# Mutating a nanobody against a bacterial ABM domain protein

A lysine stood out on one helix of the target, a bacterial ABM domain-containing protein, where CDR1 and CDR2 of the starting nanobody gathered around it. CDR3 reached across the same helix toward a proline-rich loop and the strands beyond.

Target sequence: MFARFYKFYITSEYFDDLLKFFDEKAKPLIESVDGHLGIHSVRTSETECIMVSFYTNKDAAEAASEKAAVIFVEMGKWMSAPPEVMGEGEVLRSLNLGH

Starting nanobody: QVQLVESGGGLVQPGGSLRLSCAASGSISSDSIMGWYRQAPGKQRELVAHIGIFGIANYADSVKGRFTISRDNAKNTVYLQMNSLKPEDTAVYYCNERTIKYTSSGGPSWKMYDSWGQGTQVTVSS

The two are predicted to dock like this:
């Protein structure tokens, strides 16, 4: 399993529009991408969020990123700066407590 | 380099209408966000409206219900229909194209590119 961390810089008044776009358009596209295992997005401040994306392996991460470009282009409506790749790598441990 | 040219500005009375056009003169990505921004004297440039590749438009609160953005990808043109114009709509209106590109050639990264037109004056005065 491979993960990539993104930081997004979002103009604060557009967070609701961003979340609506995710639910209506981005989520179905992500679900159709082979080797994409899921996403968690966390709002870390009024103007920032961190997203972690999970993939089957590094090659799947590269292929998914190229195919997901249209999602990030659309998100550009609400961004004040380009997405930042904070880091990526092999998932060493995964513990799901099932709550 | 993409060149954006605005047209359709002018002098109009309160309650009047104008239609702005922005034409691209060069290679423009069909995967881009098109937008209109405005700047009044002594103020910061502010968003008026933008429209993405999914056809989803967003508007500043001050123009909702009065302005409509649309795009014609075949002509590489974006439009702003401005109805019920008010004196506070007086500004220079700028067309914007925004693209976001992925590259892996130096590690995974994303770049955001903005192109701006020279602007067209809209003046709403009695």
């Amino acid at each position: 399993m491979f993960a990539r961390f993104y930081k997004f810089y979002i103009t604060s008044e557009y967070f609701d529009d961003l979340l609506k776009f995710f639910d209506e358009k981005a989520k179905p596209l992500i679900e159709s991408v082979d080797g994409h295992l899921g996403i968690h997005s966390v709002r870390t401040s009024e103007t920032e969020c961190i997203m972690v994306s999970f993939y089957t392996n590094k090659d799947a991460a590269e292929a998914a990123s190229e195919k997901a470009a249209v999602i990030f282009v659309e998100m550009g409506k609400w961004m004040s700066a380009p997405p930042e790749v904070m880091g990526e790598g092999e998932v060493l441990r995964s513990l799901n407590l099932g709550h | 380099q993409v060149q954006l040219v605005e047209s359709g500005g002018g002098l109009v009375q309160p309650g009047g209408s104008l239609r702005l056009s922005c034409a691209a003169s060069g290679s423009i990505s069909s995967d881009s966000i098109m937008g209109w921004y405005r700047q009044a004297p002594g103020k910061q440039r502010e968003l008026v409206a933008h429209i993405g590749i999914f056809g989803i438009a967003n508007y500043a609160d001050s123009v909702k219900g009065r302005f409509t953005i649309s795009r014609d990808n075949a002509k590489n043109t974006v439009y702003l229909q401005m109805n019920s114009l008010k004196p506070e709509d007086t500004a220079v209106y700028y067309c914007n194209e925004r693209t976001i590109k992925y590259t892996s050639s130096g590690g995974p990264s994303w770049k955001m590119y903005d192109s701006w037109g020279q602007g067209t004056q809209v003046t709403v005065s009695s």

All structures and changes in binding described here were computed, and none was measured. Residues were numbered sequentially along each chain, not by an antibody scheme. Each mutant was made from the best design so far, the parent, and compared with it. Mutations were always in the binder.

## 1. R98->H/S104->D

R98->H/S104->D ranked lower than the parent. In CDR3, R98 had hydrogen-bonded to the backbone of target G76 and M79, while S104 only grazed target E62. The mutant could not be placed reliably on the target. Histidine may have been too short to replace arginine, and aspartate may have been repelled by E62.

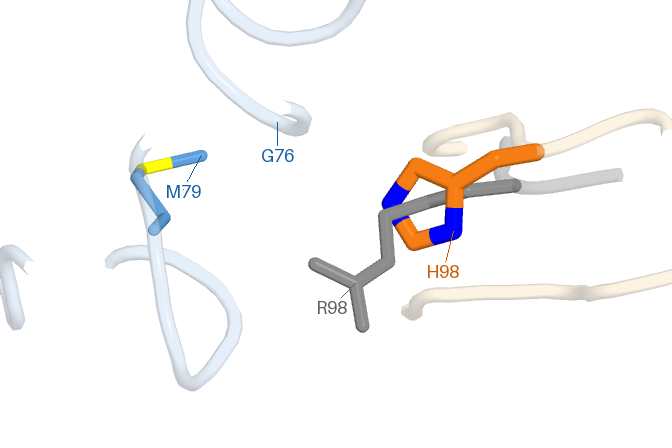
R98->H beside target G76 and M79, with the old side chain gray, the new one orange and target residues blue, as in all the close-ups. The close-ups each come from a single predicted structure, whose polar contacts are dashed; the discussion ignores those that don't recur across predictions.

## 2. I33->L/N58->T

Predicted affinity fell with I33->L/N58->T. I33 in CDR1 had lain against target V73, E74, G76 and K77, but leucine only brushed V73 and K77. In CDR2, threonine lost the hydrogen bond from N58 to K77, the prominent lysine, and binder R98 also lost its bond to target M79. Both mutations loosened the hold on one stretch of helix, so either could have been responsible.

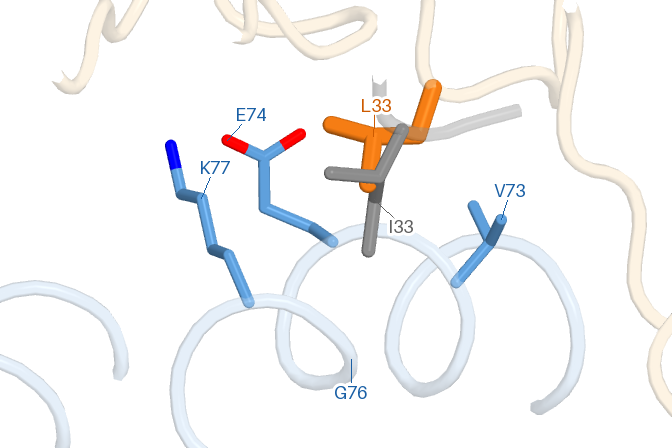
I33->L with target V73, E74, G76 and K77.

## 3. F54->R/R98->V

F54->R/R98->V ranked far worse and gave no dependable model of the complex. The F54 ring in CDR2 had rested among target F21, K25, L29, V70 and E74. Arginine probably suited this largely nonpolar patch poorly, and valine at 98 had no side-chain donor for the target backbone.

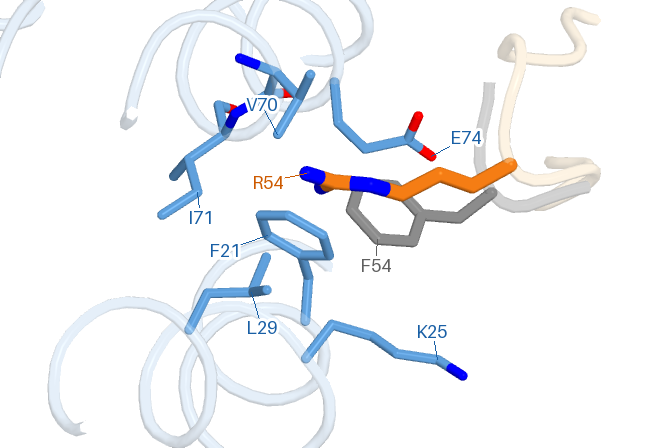
F54->R, laid onto the parent's pose, with target F21, K25, L29, V70, I71 and E74.

## 4. D31->L/N58->L

D31->L/N58->L ranked higher and became the parent. D31 in CDR1 had scarcely reached target V73, whereas leucine packed against target V70. L58 traded the hydrogen bond to target K77 for packing against K77 and Y14.

CDR3 shifted too, with I100 gaining target F72, W110 gaining A68 and M112 gaining M79. Binder I56 lost touch with target K25, and R98 lost its bond to M79. Added nonpolar contact plausibly outweighed these losses, though neither leucine was tested alone.

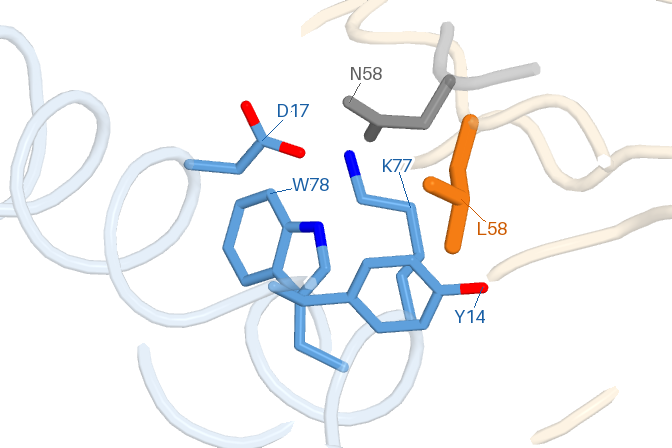
N58->L with target Y14, D17, K77 and W78.

## 5. I33->L/L58->Y

Predicted affinity was much lower for I33->L/L58->Y, and its placement was uncertain. I33 had packed against target V73, G76 and K77, and L58 against target Y14 and K77. The altered branching at 33 or the larger ring at 58 may have spoiled the fit around the lysine.

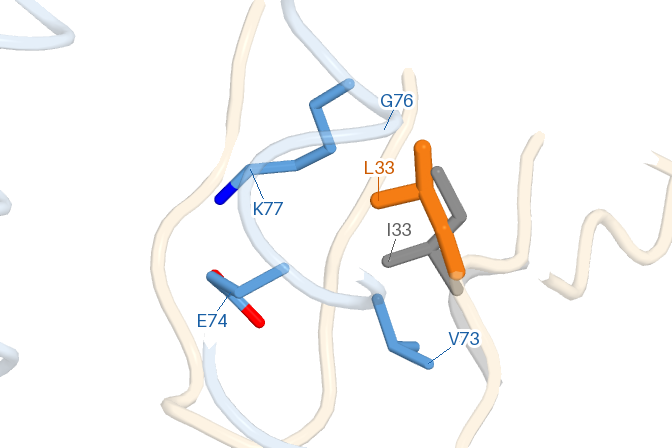
I33->L, laid onto the parent's pose, with target V73, E74, G76 and K77.

## 6. G52->K/I53->H/M112->F

G52->K/I53->H/M112->F ranked far lower, with no reliable binding mode. In CDR2, G52 had sat just within reach of target E74 and K77, and I53 had touched target V70. M112 in CDR3 had lain along the target loop at M79, A81 and P82. A long lysine, a polar histidine and a rigid phenylalanine could each have disturbed these contacts.

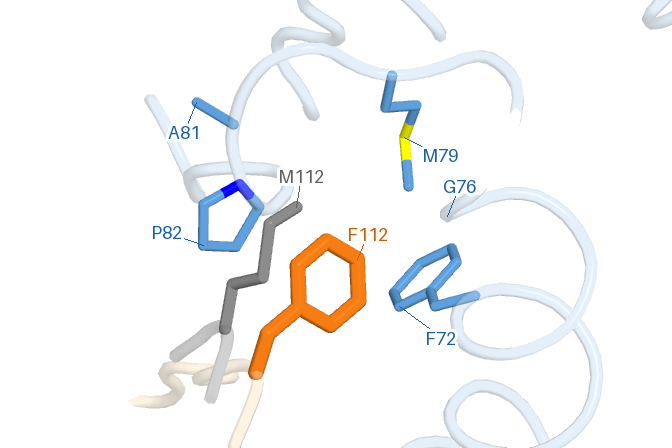
M112->F with target F72, G76, M79, A81 and P82.

## 7. S32->R/I100->V

S32->R/I100->V was predicted to destabilize the complex greatly, and no convincing pose emerged. S32 in CDR1 had only skimmed target V73, while I100 had nestled against target F72, V73 and P83. Valine may have underfilled that hydrophobic space, or arginine may have crowded the helix.

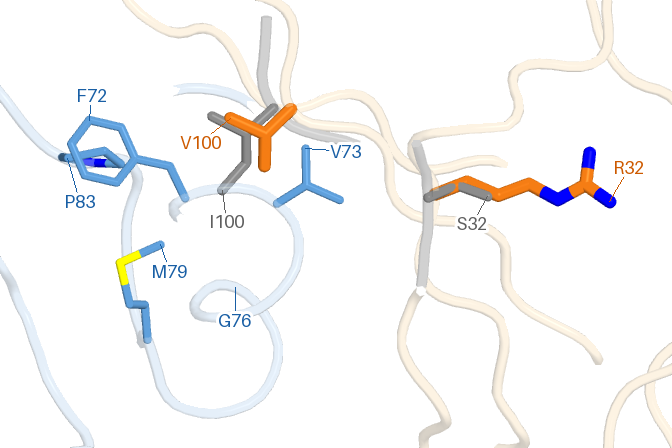
I100->V and S32->R with target F72, V73, G76, M79 and P83.

## 8. I33->A/L58->N

With I33->A/L58->N, predicted affinity fell sharply. Alanine kept only a faint contact with target V73 and gave up the isoleucine's packing on G76 and K77. The restored asparagine touched target K77 but not Y14, and did not recover its original hydrogen bond. Lost nonpolar contact at both positions was a likely cause.

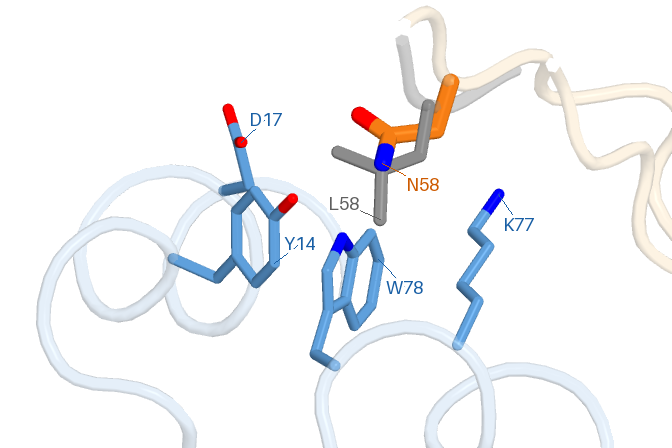
L58->N with target Y14, D17, K77 and W78.

## 9. H50->E/I56->K

H50->E/I56->K ranked far worse and could not be positioned with confidence. In CDR2, H50 had packed against target K77, and the I56 backbone had hydrogen-bonded to it. Glutamate might have paired with that lysine, but the pair of mutations also brought a positive charge near target K25 and K77, where repulsion was possible.

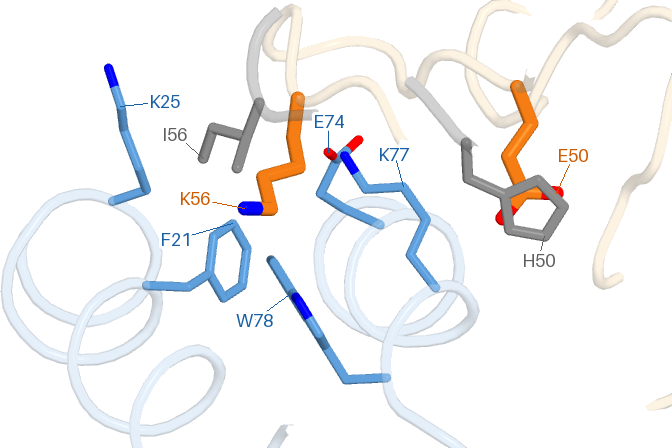
I56->K and H50->E with target F21, K25, E74, K77 and W78.

## 10. F54->N/I100->V/S109->G

Predicted affinity dropped steeply for F54->N/I100->V/S109->G, which had no trustworthy pose. Asparagine removed the ring from the patch around target F21 and L29, and valine shortened the side chain facing target F72. S109 had hardly touched target V85, though glycine could have loosened CDR3. Shrinking two hydrophobic side chains seemed the likelier cost.

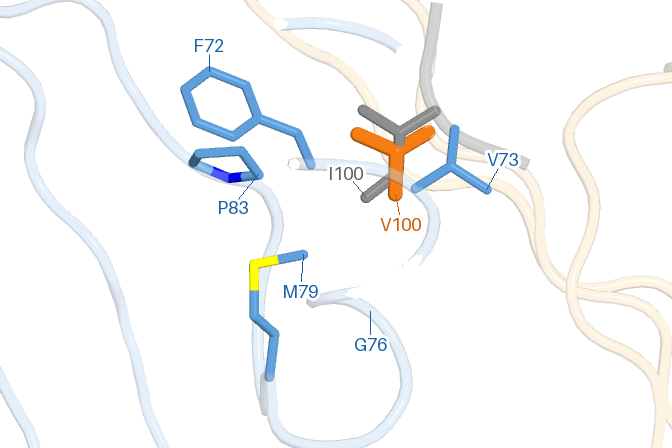
I100->V with target F72, V73, G76, M79 and P83.

## 11. L58->V/I100->Y/W110->L

L58->V/I100->Y/W110->L ranked much lower, and the model did not settle on an interface. W110 in CDR3 had spanned target Y6, A68, A69, F72 and P83, an area that leucine was unlikely to cover. Tyrosine added bulk at 100, which shared F72 and P83, and valine shortened the reach from 58 toward target Y14.

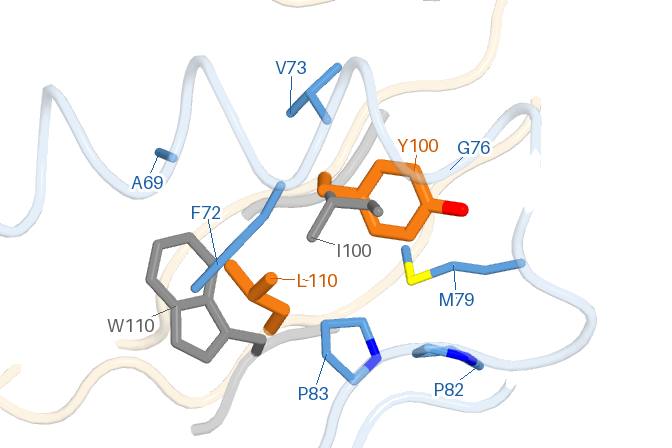
W110->L and I100->Y with target A69, F72, V73, G76, M79, P82 and P83.

## 12. I33->L/I100->F/Y102->N

I33->L/I100->F/Y102->N was predicted to be strongly destabilizing, and its pose was unreliable. The two isoleucines had flanked target V73, and both were reshaped at once. Y102 in CDR3 had hydrogen-bonded to target E62 and packed against S65, contacts probably beyond the reach of asparagine. The three effects could not be separated.

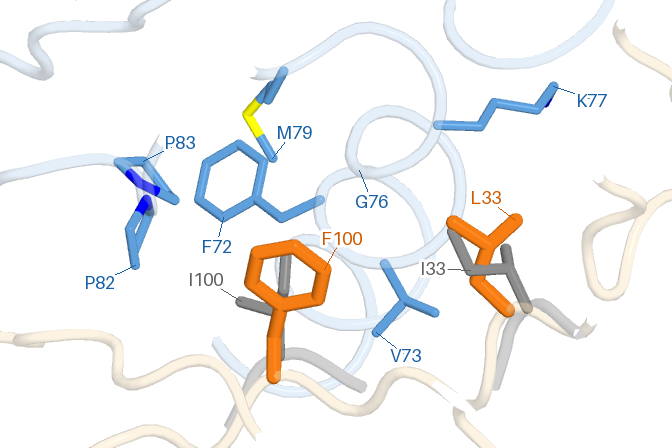
I100->F and I33->L with target F72, V73, G76, K77, M79, P82 and P83.

## 13. L58->D/Y102->N/P108->I

Predicted affinity rose sharply with L58->D/Y102->N/P108->I, and all three mutations were carried forward. Where leucine had only packed, D58 formed a salt bridge with target K77 and a hydrogen bond to target W78, despite lying near the like-charged target D17.

N102 made no lasting contact, and I108 only grazed target R4, V85 and E88, the last two of which proline had packed against. Elsewhere, I53 gained target V73, R98 regained its bond to M79, and the G106 backbone bonded to R4, while L31 slipped off V70.

D58 offered the clearest explanation, although the rearranged CDR3 may have contributed. Since Y102->N was tolerated here, the isoleucine mutations became the stronger suspects in mutant 12.

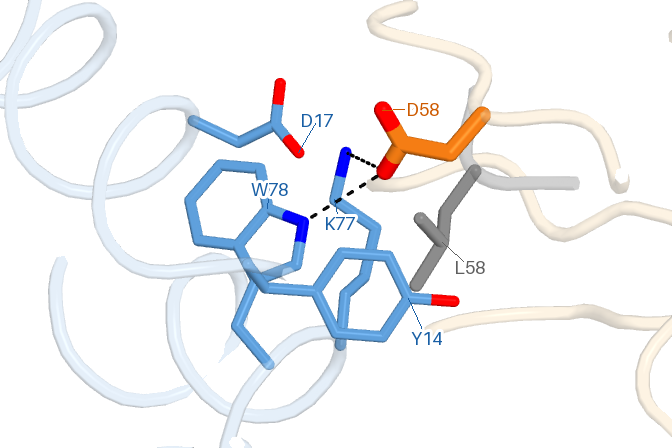
L58->D with target Y14, D17, K77 and W78.

## 14. D58->Y/M112->L

D58->Y/M112->L ranked far below the new parent. Tyrosine packed against target D17 but lost both the salt bridge to K77 and the bond to W78. L112 kept target A81 and P82 but missed M79. Binder I56 gained target K25, while I53 lost V73. The result fitted an important role for D58, with the shorter side chain at 112 a possible added cost.

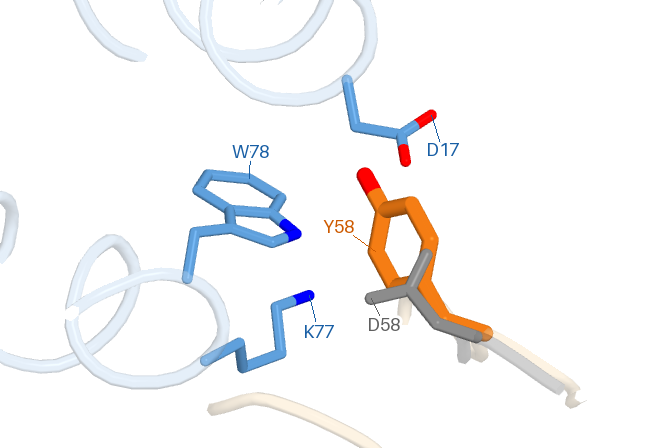
D58->Y with target D17, K77 and W78.

## 15. I53->L/T99->S/I108->F

Predicted affinity was far lower for I53->L/T99->S/I108->F. L53 preserved the packing on target V70 and V73 and the backbone bond to E74. S99 in CDR3 lost only a marginal contact with V73, and F108 gained packing on target V85 and E88. However, the G107 backbone lost its bond to target R4, and M112 left target M79. CDR3 may have shifted, but the contacts did not fully explain so large a fall.

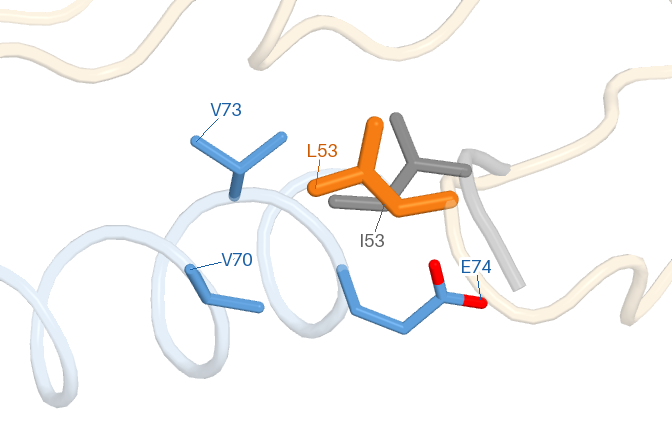
I53->L with target V70, V73 and E74.

## 16. I33->H/I56->L

I33->H/I56->L ranked much worse. Histidine kept target G76 and K77 and added a hydrogen bond to the K77 backbone, but lost the isoleucine's contact with V73. L56 retained its own backbone bond to K77, while binder F54 lost target K25. The new hydrogen bond apparently did not make up for the poorer packing.

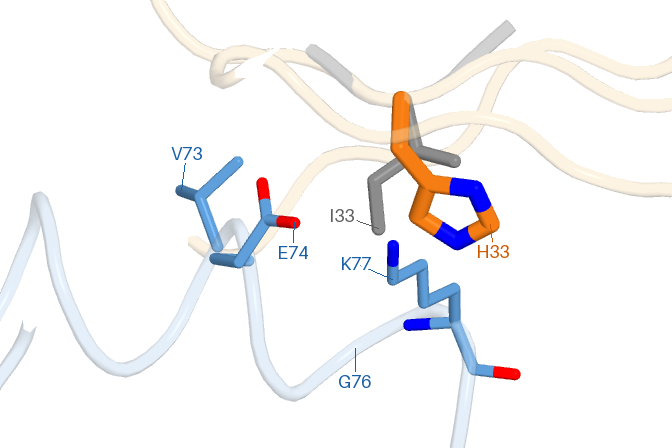
I33->H with target V73, E74, G76 and K77.

## 17. I51->W/F54->I/I100->F

I51->W/F54->I/I100->F was predicted to destabilize the complex severely, leaving no credible pose. I51 in CDR2 had hardly contacted target K77, and tryptophan may have distorted the loop's base. Isoleucine at 54 offered the target F21 patch less surface than a ring, while phenylalanine at 100 may have crowded target F72 and P83. Keeping these positions hydrophobic was not enough.

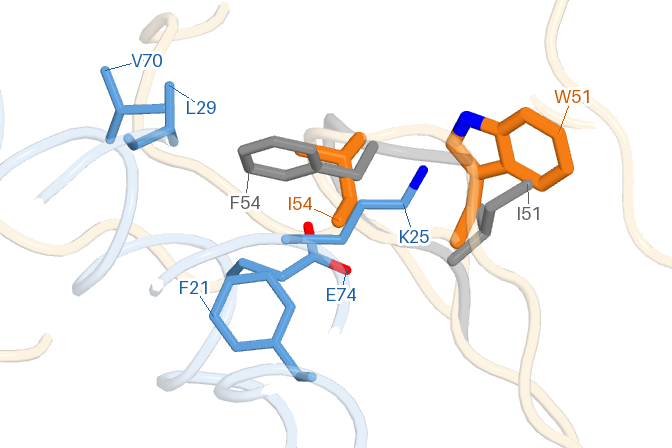
F54->I and I51->W, laid onto the parent's pose, with target F21, K25, L29, V70 and E74.

## 18. G52->I/I56->V/G106->Q

For G52->I/I56->V/G106->Q, predicted affinity fell steeply and the pose was in doubt. G52 had lain near target E74 and K77, and the backbones of I56 and G106 had bonded to target K77 and R4, respectively. Glycine permits close approaches and unusual backbone angles, so either new side chain at 52 or 106 could have displaced a loop.

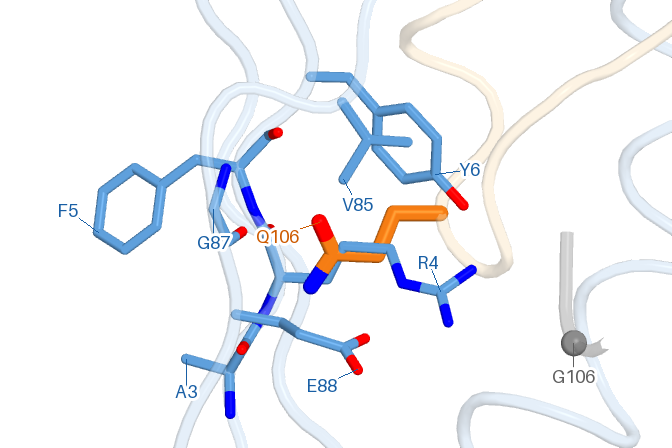
G106->Q, laid onto the parent's pose, with target A3, R4, F5, Y6, V85, G87 and E88.

## 19. S32->T/K111->E

S32->T/K111->E ranked better and was kept. Like the residues they replaced, T32 only brushed target V73 and E111 in CDR3 only brushed target P82. Binder L31 regained target V70, while I53 lost V73. These small shifts did not clearly account for the gain, which may have involved loop shape or overall charge.

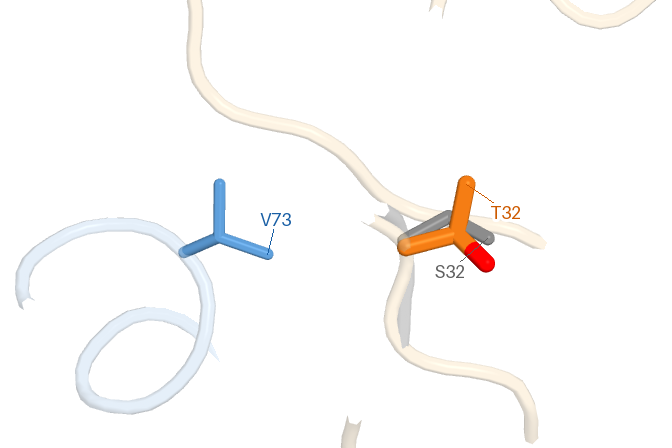
S32->T beside target V73.

## The resulting design

Mutant 19 was the best overall. It ranked far higher than the starting nanobody and had a confidently predicted interface. Relative to the start, it carried D31->L/S32->T/N58->D/Y102->N/P108->I/K111->E.

Final nanobody: QVQLVESGGGLVQPGGSLRLSCAASGSISSLTIMGWYRQAPGKQRELVAHIGIFGIADYADSVKGRFTISRDNAKNTVYLQMNSLKPEDTAVYYCNERTIKNTSSGGISWEMYDSWGQGTQVTVSS

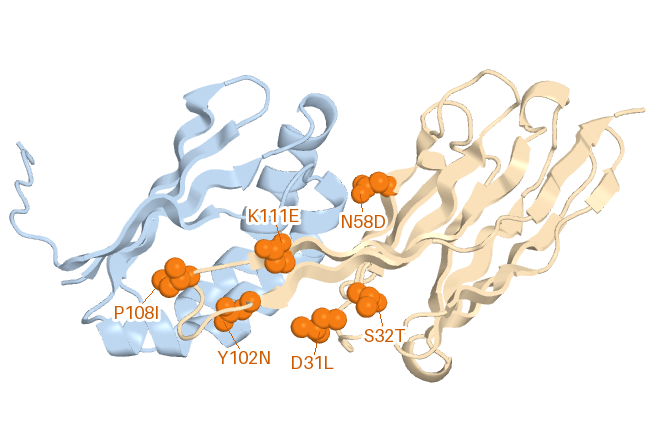
The whole final complex, with the target pale blue, the binder pale orange and side chains that differ from the start as orange spheres.

## What the target wants from a binder

Every mutant combined mutations, so preferences at single positions remained inferences. The predictions favored surrounding target K77, with a short acidic side chain at binder 58 to pair with it and bond to target W78. Binder I33 and H50 packed against the lysine, and the I56 backbone bonded to it.

Around this polar center, the predictions favored closely fitted hydrophobic residues. Binder F54 covered the target F21 and L29 patch, L31 and I33 lay along the helix from V70 to K77, I100 and W110 met F72, and M112 followed the loop from M79 to P82. Binder R98 supplied long-reaching donors to the backbone of target G76 and M79, while the G106 and G107 backbones engaged target R4.

The predictions argued against combinations that resized or reshaped binder I33, F54, I100, W110 or M112, even conservatively. The same held for those that replaced R98, G52 or G106, or put tyrosine at 58 or lysine at 56. Binder positions 32, 102, 108 and 111, at the edge of the final interface, left more room for change, though not for every substitution.